Student: An arginine stands out at this site, a charged side chain beside a stretch of leucines and alanines. It belongs to our target, a bacterial hemerythrin-like domain-containing protein.

The target sequence is: MKFTIPLPLQHEHEALHEELRLATQAEGEVGEAAKTLAQLMHPHFVKEDQFALPPLGLLAALARGEWSAEMAEVLTLTDQLEAELPQMLAEHKAIVAALNTLRDAAARTGRSDIVTFAEALTEHARTEEEVMYPAAVLVGQVVRQRLSPRAPTAE

The starting 64-residue minibinder is: EESVAEDLQNALRKLAKKSPKAFKRVPKFILKILRSDDGGDSPAAKELAAAIYKLYEEFERKNS

Folding the sequences together gives this model.
Amino acid sequence: MKFTIPLPLQHEHEALHEELRLATQAEGEVGEAAKTLAQLMHPHFVKEDQFALPPLGLLAALARGEWSAEMAEVLTLTDQLEAELPQMLAEHKAIVAALNTLRDAAARTGRSDIVTFAEALTEHARTEEEVMYPAAVLVGQVVRQRLSPRAPTAE
Amino acid sequence: EESVAEDLQNALRKLAKKSPKAFKRVPKFILKILRSDDGGDSPAAKELAAAIYKLYEEFERKNS
Repeated sequence: MKFTIPLPLQHEHEALHEELRLATQAEGEVGEAAKTLAQLMHPHFVKEDQFALPPLGLLAALARGEWSAEMAEVLTLTDQLEAELPQMLAEHKAIVAALNTLRDAAARTGRSDIVTFAEALTEHARTEEEVMYPAAVLVGQVVRQRLSPRAPTAE
Repeated sequence: EESVAEDLQNALRKLAKKSPKAFKRVPKFILKILRSDDGGDSPAAKELAAAIYKLYEEFERKNS
């Protein structure tokens, strides 16, 4: 079974990717700070696309009360997220520090568009830590509970 | 017997105890996902939404 990031989150990630790419084309200290940020972001985005965020694609189905045996395949992804979570949180700290550098450089040079981008990406990282990663872990917990032999049928 | 909704509710109860900070935002995120979903009006989805609102009431009472 294939697990896909919910469409609104995909669109948000695509927009942030494009804004990062555009920021790396800026002149001077803004462009250099954006390139440093991109070096941190690229491998981090790969992890999010591969295992951290796709489990969120099950939330709507689970909330509707839908279940299929193929959903158990998500546990490979959610187990990997749980194992990688300390490292991904450390990556966020480095990314936020690089975002602060970019934001300050953009402010000094009047690039309010890049200031807005840096603030949006900082908030996106916070939402991942506070909401999206815990929600993805929760999906794995629900799926694992469904696989337990606890059917409350006639006793 | 139908228990996906019960398993999700139980997981949310555990989240409220283990990570109150996440509980403040995660159930609202689930409701947001449902609202953007075509099946968000199903009886099961409505039952979950009602359970989430009740869980928030209990959480606010205990943490006020």

How are its variants judged?

Tutor: Structures and changes in binding are all computed predictions, with nothing measured at the bench. Each variant is compared with the parent sequence, the best binder up to that point.

Student: Take V4->S and D7->L in the binder's first helix. V4 rests against target L62, G65, W67 and R146, while D7 touches target Q145 and forms a salt bridge with R146. What happens?

Tutor: The modelled interface improves, and both replacements carry forward. S4 hydrogen-bonds to the backbone of target L62 and E66, and L7 lies against Q145 and R146. Binder A5 gains a backbone hydrogen bond to L62, and binder E1 pairs with R146. A small polar residue may let the backbones approach, though neither replacement is tested alone.

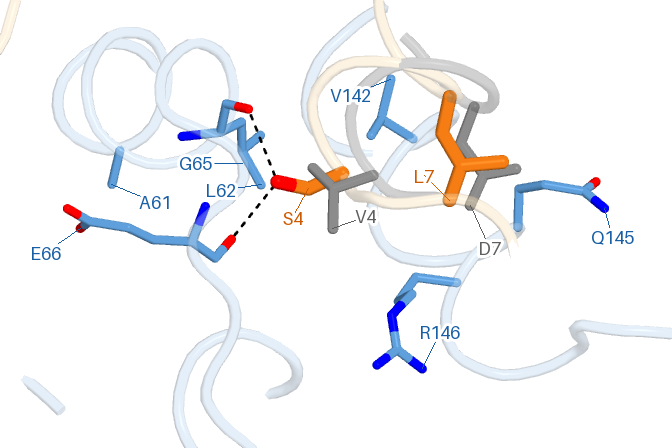
V4->S and D7->L near target L62, E66, Q145 and R146, with old side chains gray, new ones orange and target residues blue. Here and below, any dashes link polar atoms that lie close in one sampled model; the discussion ignores those that don't recur across predictions.

Student: What about S3->E with F29->W? Loop residue S3 grazes target G65, and F29, in the second helix, sits among target L56, L59, V131 and A135.

Tutor: This scores level with the parent sequence, which stays. E3 pairs with target R146, and W29 also reaches L9 and M132. Lost packing at binder A5, L8 and I33 may offset those gains.

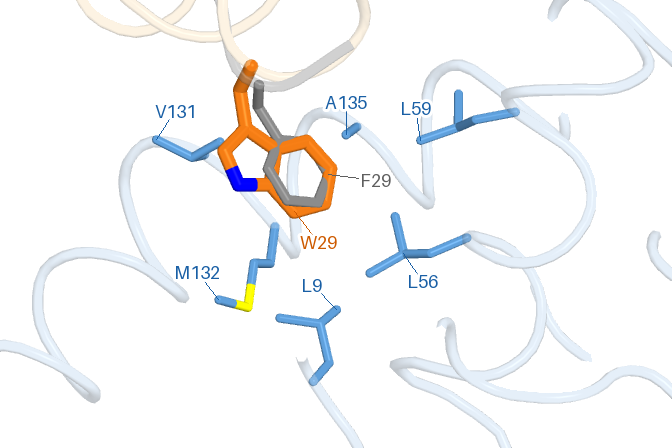
F29->W among target L9, L56, L59, V131, M132 and A135.

Student: And S3->N alone, at that glancing contact with target G65?

Tutor: Essentially nothing changes. Asparagine also only brushes G65, so the position probably contributes little.

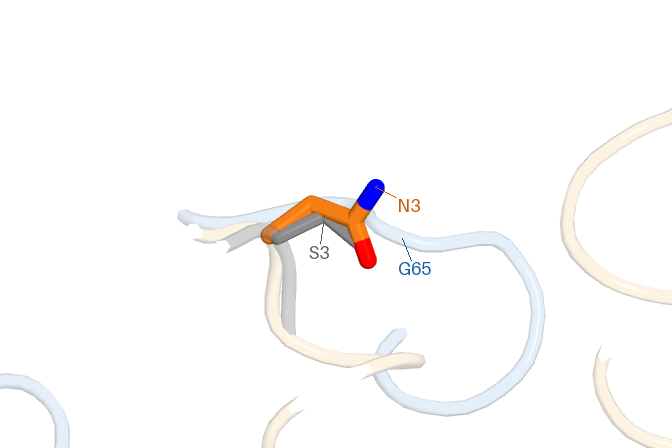
S3->N beside target G65.

Student: Next are R25->I and I33->Y in the second helix. R25 hydrogen-bonds to target T127, pairs with E130 and touches V131, close to the like-charged R126. I33 meets target L59 and A60.

Tutor: The variant scores far below the parent sequence. I25 keeps only V131, Y33 touches P6 and L59, and binder A22 leaves target P134. The ring may fit poorly at 33, but the two effects are not separated.

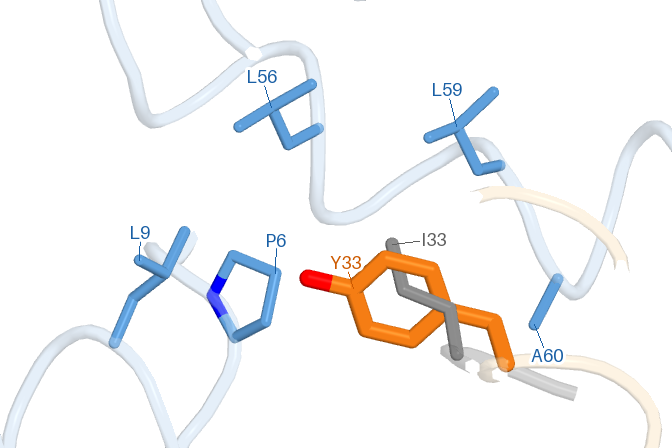
I33->Y near target P6, L59 and A60.

Student: How does F29->P fare, given the ring's contacts with target L56, L59, V131 and A135?

Tutor: The modelled interface deteriorates sharply, and the binder cannot be placed reliably. Proline removes the ring and lacks a backbone amide hydrogen, so it probably disrupts both packing and helix.

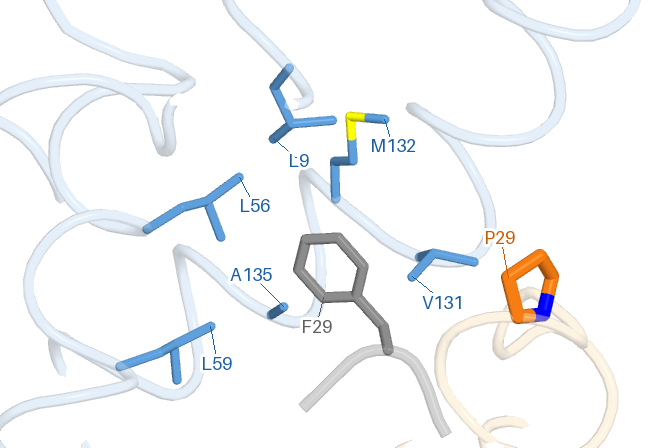
F29->P, overlaid on the parent sequence's pose, near target L56, L59, V131 and A135.

Student: Consider S42->T and A44->E. Loop residue S42 skims target R64, while A44 leans on it from the third helix.

Tutor: It is a tie, so neither is kept. T42 hydrogen-bonds to the backbone of R64, and E44 touches R64 and G65, without evident benefit.

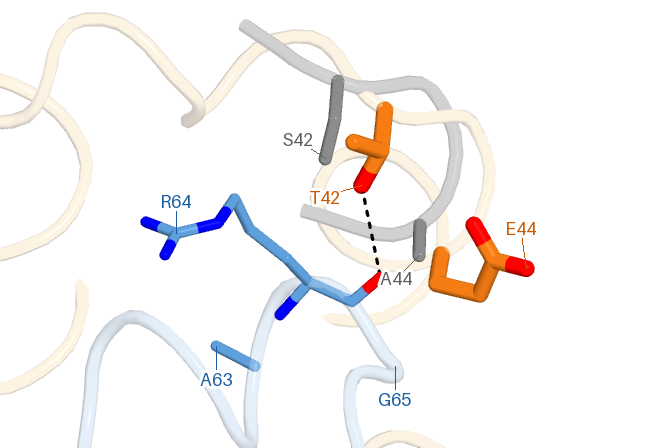
S42->T and A44->E beside target A63, R64 and G65.

Student: What of S4->A with A22->V? S4 bonds to the backbone of target L62 and E66, and second-helix A22 touches target P134.

Tutor: That scores below the parent sequence. A4 touches L62 and G65, and V22 still meets P134. Losing the serine's hydrogen bonds is a plausible cause, although valine's bulk could contribute.

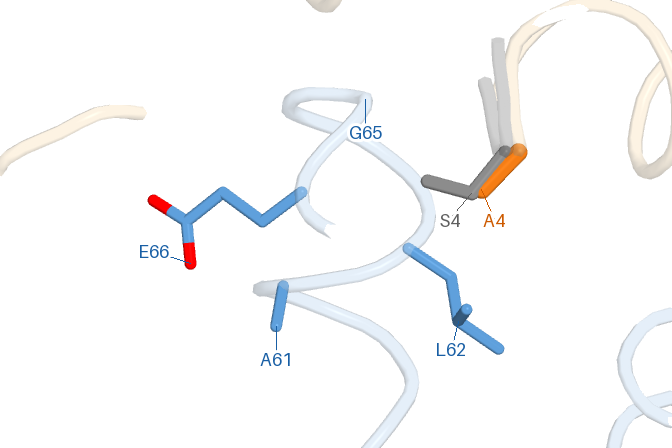
S4->A near target L62, G65 and E66.

Student: Now A5->I and A11->K, in the first helix. A5 has its backbone bond to target L62 and touches A63, while A11 faces target L138.

Tutor: The modelled interface deteriorates greatly. K11 adds contact with target Q141 and a hydrogen bond to Q145, but I5 loses the backbone bond, as does binder A45 with target A63. Either larger residue may hold the helices off the surface.

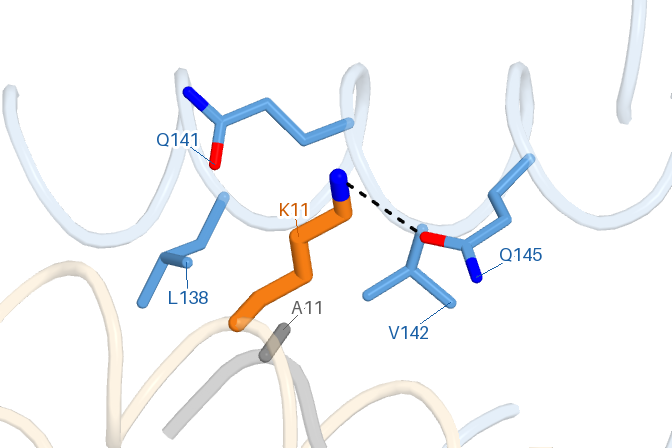
A11->K near target L138, Q141 and Q145.

Student: At the binder's N-terminus, E1 pairs with target R146 and E2 hardly reaches it. What do E1->Y and E2->Y do?

Tutor: They score about the same as the parent sequence. Y1 has no stable contact, and Y2 brushes target R146 and P152. That terminal salt bridge appears dispensable.

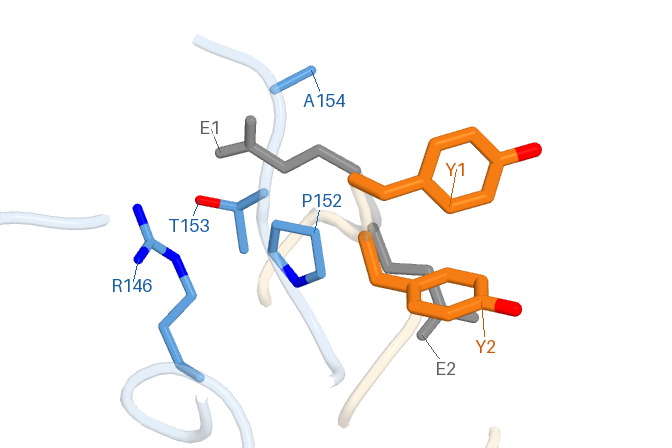
E1->Y and E2->Y near target R146 and P152.

Student: And S4->L with A44->W? S4 bonds to the target backbone at L62 and E66, and A44 touches target R64.

Tutor: This one scores far below the parent sequence. L4 spreads over target L62, G65, E66, W67 and R146, and W44 meets R64 and G65. However, the hydrogen bonds from binder positions 4 and 5 disappear. Extra packing seems a poor substitute for them, though tryptophan may share the blame.

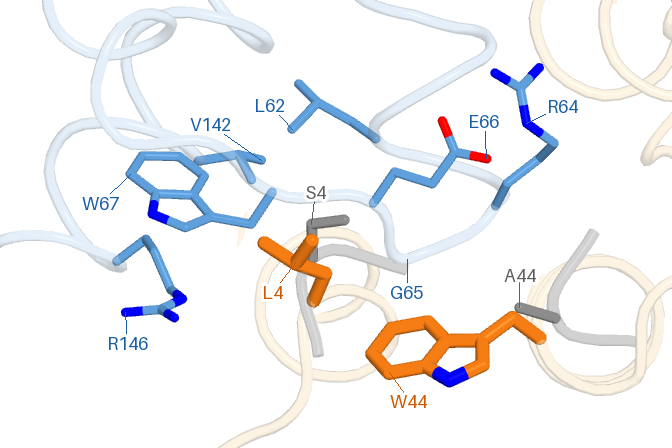
S4->L and A44->W near target L62, R64, G65, E66 and W67.

Student: First-helix L8 contacts target L62, A63, L138 and V142. What follows from L8->M?

Tutor: The modelled interface holds steady, and leucine stays. M8 keeps those partners except L138, suggesting that a similarly sized hydrophobic chain can serve here.

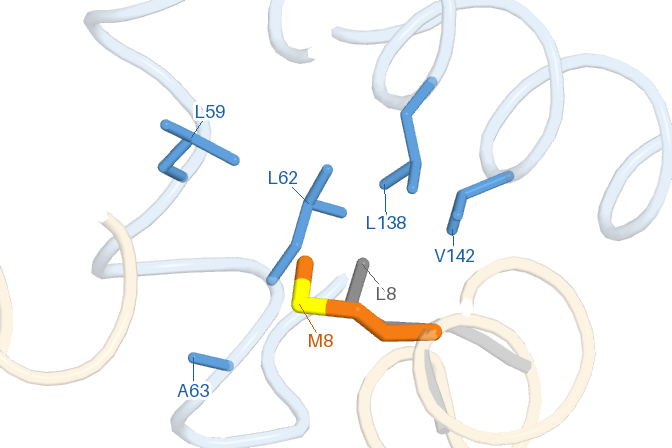
L8->M among target L62, A63, L138 and V142.

Student: In the second helix, D37 touches target A60 and forms a salt bridge with R64. What about D37->E?

Tutor: It scores above the parent sequence and is carried forward with S4 and L7. E37 has the same partners, so its contact list does not explain the gain. Its extra methylene may let the salt bridge form more comfortably. Elsewhere, binder K21 gains a salt bridge with target E130, while some packing is lost, including binder I33 against target L59.

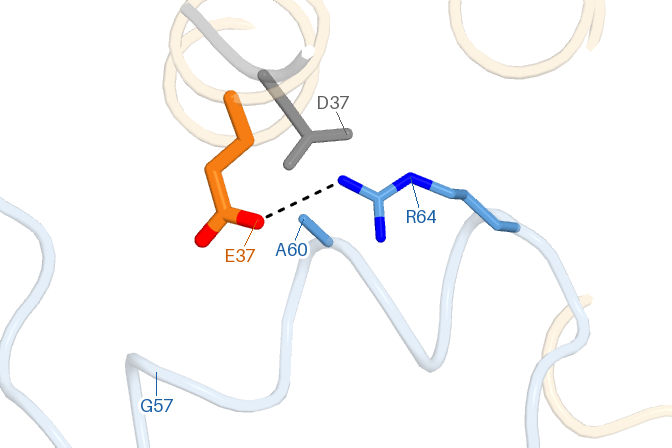
D37->E beside target G57, A60 and R64.

Student: In that helix, A22 touches target P134 and L34 touches target A60. How do A22->L and L34->F fare?

Tutor: The modelled interface deteriorates. L22 adds target E130 and F34 adds A63 and R64, but binder V26 loses V131 and binder F29 loses L59. Added bulk may lever the middle of the helix away.

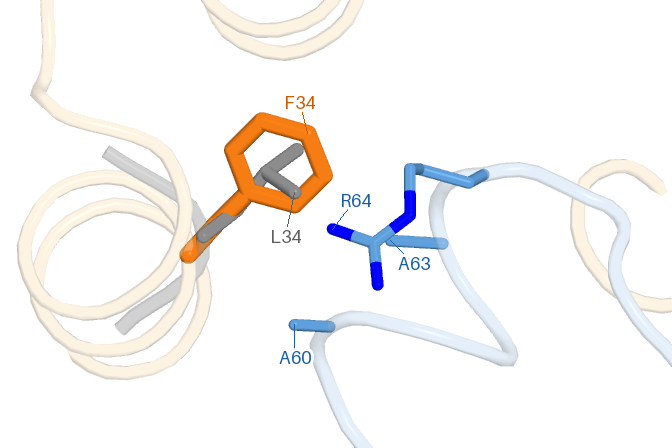
L34->F near target A60, A63 and R64.

Student: Then R25->Y with I33->M? R25 now pairs with target E130 and touches V131, and I33 touches target P6.

Tutor: The result is level, leaving the parent sequence in place. Y25 keeps V131 without the salt bridge, and M33 reaches target P6 and L9. Flexible methionine seems easy to accommodate.

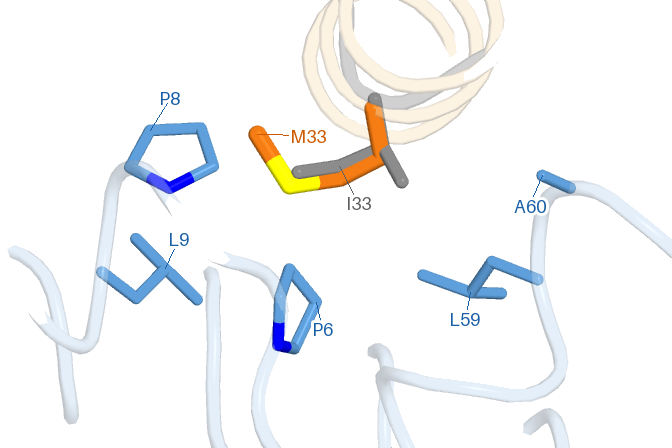
I33->M near target P6 and L9.

Student: What about F29->V and E37->H? F29 now contacts target L9, L56, L59, V131, M132 and A135, while E37 meets target A60 and R64.

Tutor: Together they score far below the parent sequence. V29 retains only V131, and H37 scarcely reaches R64. Valine probably leaves the hydrophobic pocket underfilled, and mostly neutral histidine gives up the salt bridge. Either loss could matter.

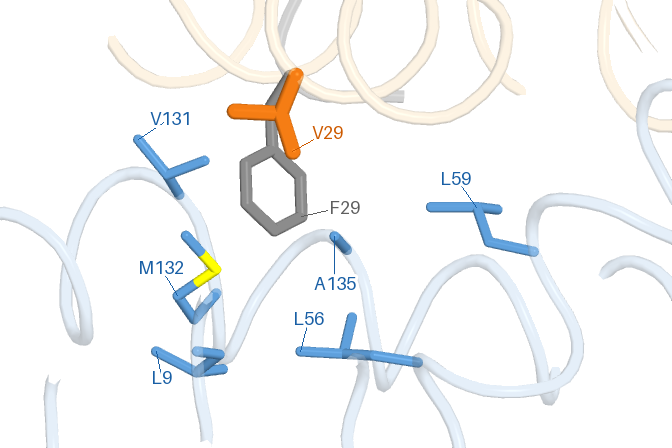
F29->V among target L9, L56, L59, V131, M132 and A135.

Student: Suppose E2->W comes with E37->L. E2 grazes target R146, and E37 touches target A60 and pairs with R64.

Tutor: The modelled interface deteriorates severely. W2 only skims R146 and P152, while L37 keeps A60 but cannot pair with R64. Since position 2 tolerates tyrosine, the lost charge at 37 is the likelier cause.

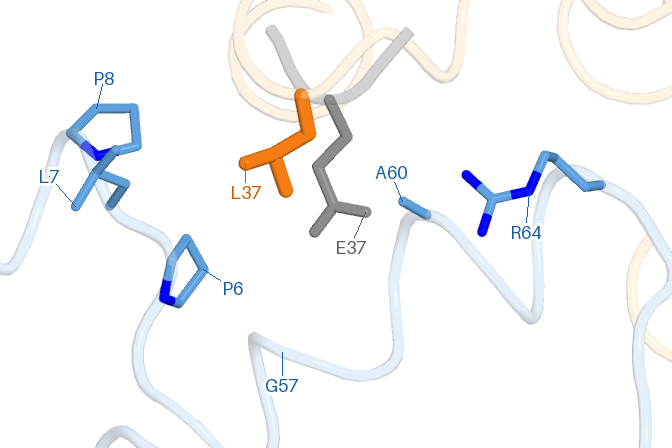
E37->L near target A60 and R64.

Student: A11 touches target L138, and I33 touches target P6. What comes of A11->I with I33->W?

Tutor: They score far below the parent sequence. I11 adds target Q141, V142 and Q145, and W33 adds P8 and A60, while binder K21 loses target E130. Both positions may have limited room, consistent with the earlier K11 and Y33 variants, though none of these replacements is isolated.

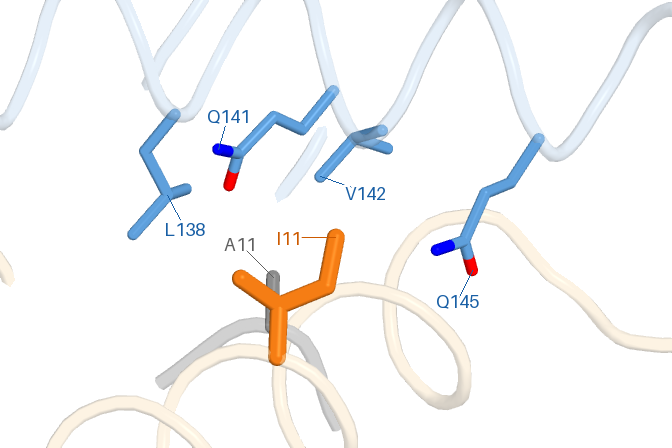
A11->I near target L138, Q141, V142 and Q145.

Student: And I30->Y with E37->P, both in the second helix? I30 rests on target L59, and E37 meets target A60 and R64.

Tutor: The modelled interface deteriorates steeply, with no trustworthy placement from which to read contacts. Proline removes the charge and may distort the helix, while tyrosine might crowd L59.

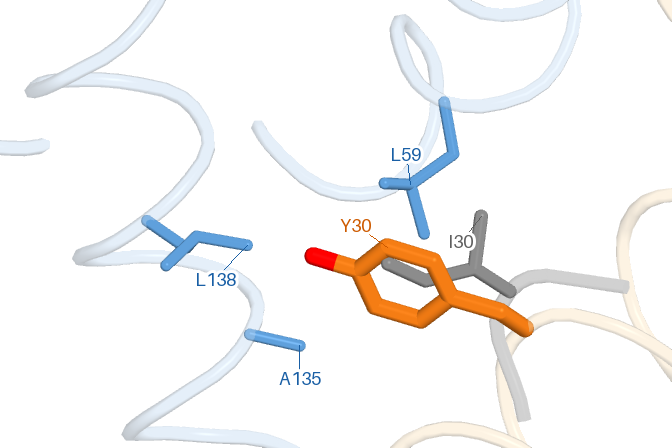
I30->Y near target L59, A135 and L138.

Student: What does R25->L do alone, where arginine pairs with target E130 and touches V131?

Tutor: It scores on a par with the parent sequence and is not adopted. L25 keeps only V131, so this salt bridge looks optional. That points toward I33->Y as the trouble in the earlier pairing with R25->I, although isoleucine and leucine need not behave alike.

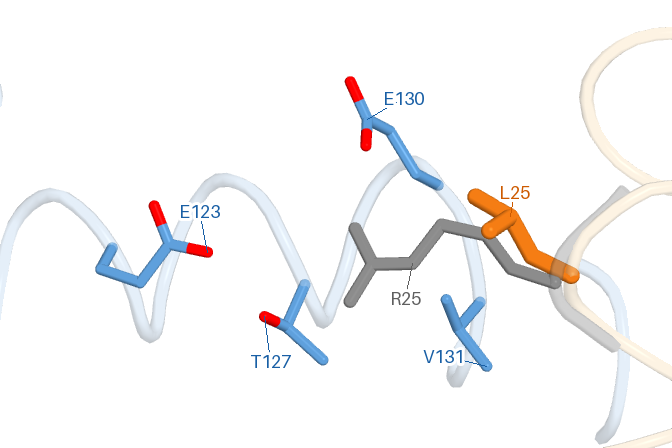
R25->L near target T127, E130 and V131.

Student: Which design comes out best overall?

Tutor: The one carrying V4->S, D7->L and D37->E. It scores far above the start, and its interface is confidently predicted.

Its sequence is: EESSAELLQNALRKLAKKSPKAFKRVPKFILKILRSEDGGDSPAAKELAAAIYKLYEEFERKNS

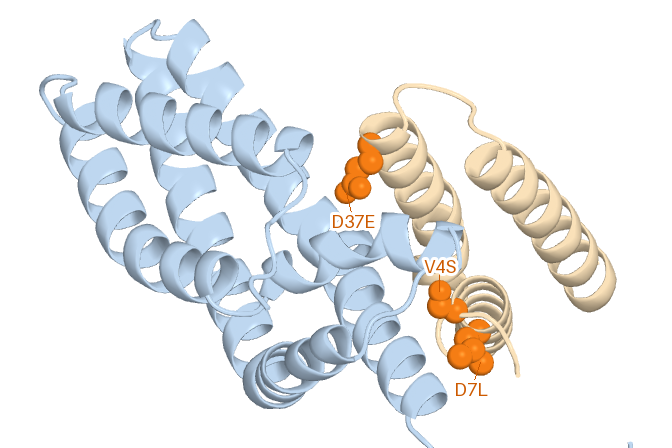
The final complex, with the target pale blue, the binder pale orange and the side chains from V4->S, D7->L and D37->E as orange spheres.

Student: So what does this target want from a binder?

Tutor: The predictions favor a hydrophobic center with polar anchors. Binder position 29 suits a large aromatic, phenylalanine or tryptophan, against target L56, L59, V131 and A135, flanked by binder V26 and I30. In the first helix, leucine or methionine at 8 covers target A63 and V142, while A11 and L12 cover L138.

For the anchors, they favor serine at 4 and alanine at 5, bonding to the target backbone around L62, accompanied by leucine at 7. Glutamate is preferred at 37, facing target R64, which also pairs with binder D38. Binder positions 1 to 3 accept the range of changes seen in the level variants, and 25 accepts leucine or tyrosine.

The predictions argue against proline in the second helix, a small residue at 29, and losing the hydroxyl at 4 or the charge at 37. They also discourage extra bulk at 5, 11 and 22 and aromatic rings at 33 and 34. Most of these warnings rest on paired replacements, but they suggest that preserving the close fit matters more than touching more of the target.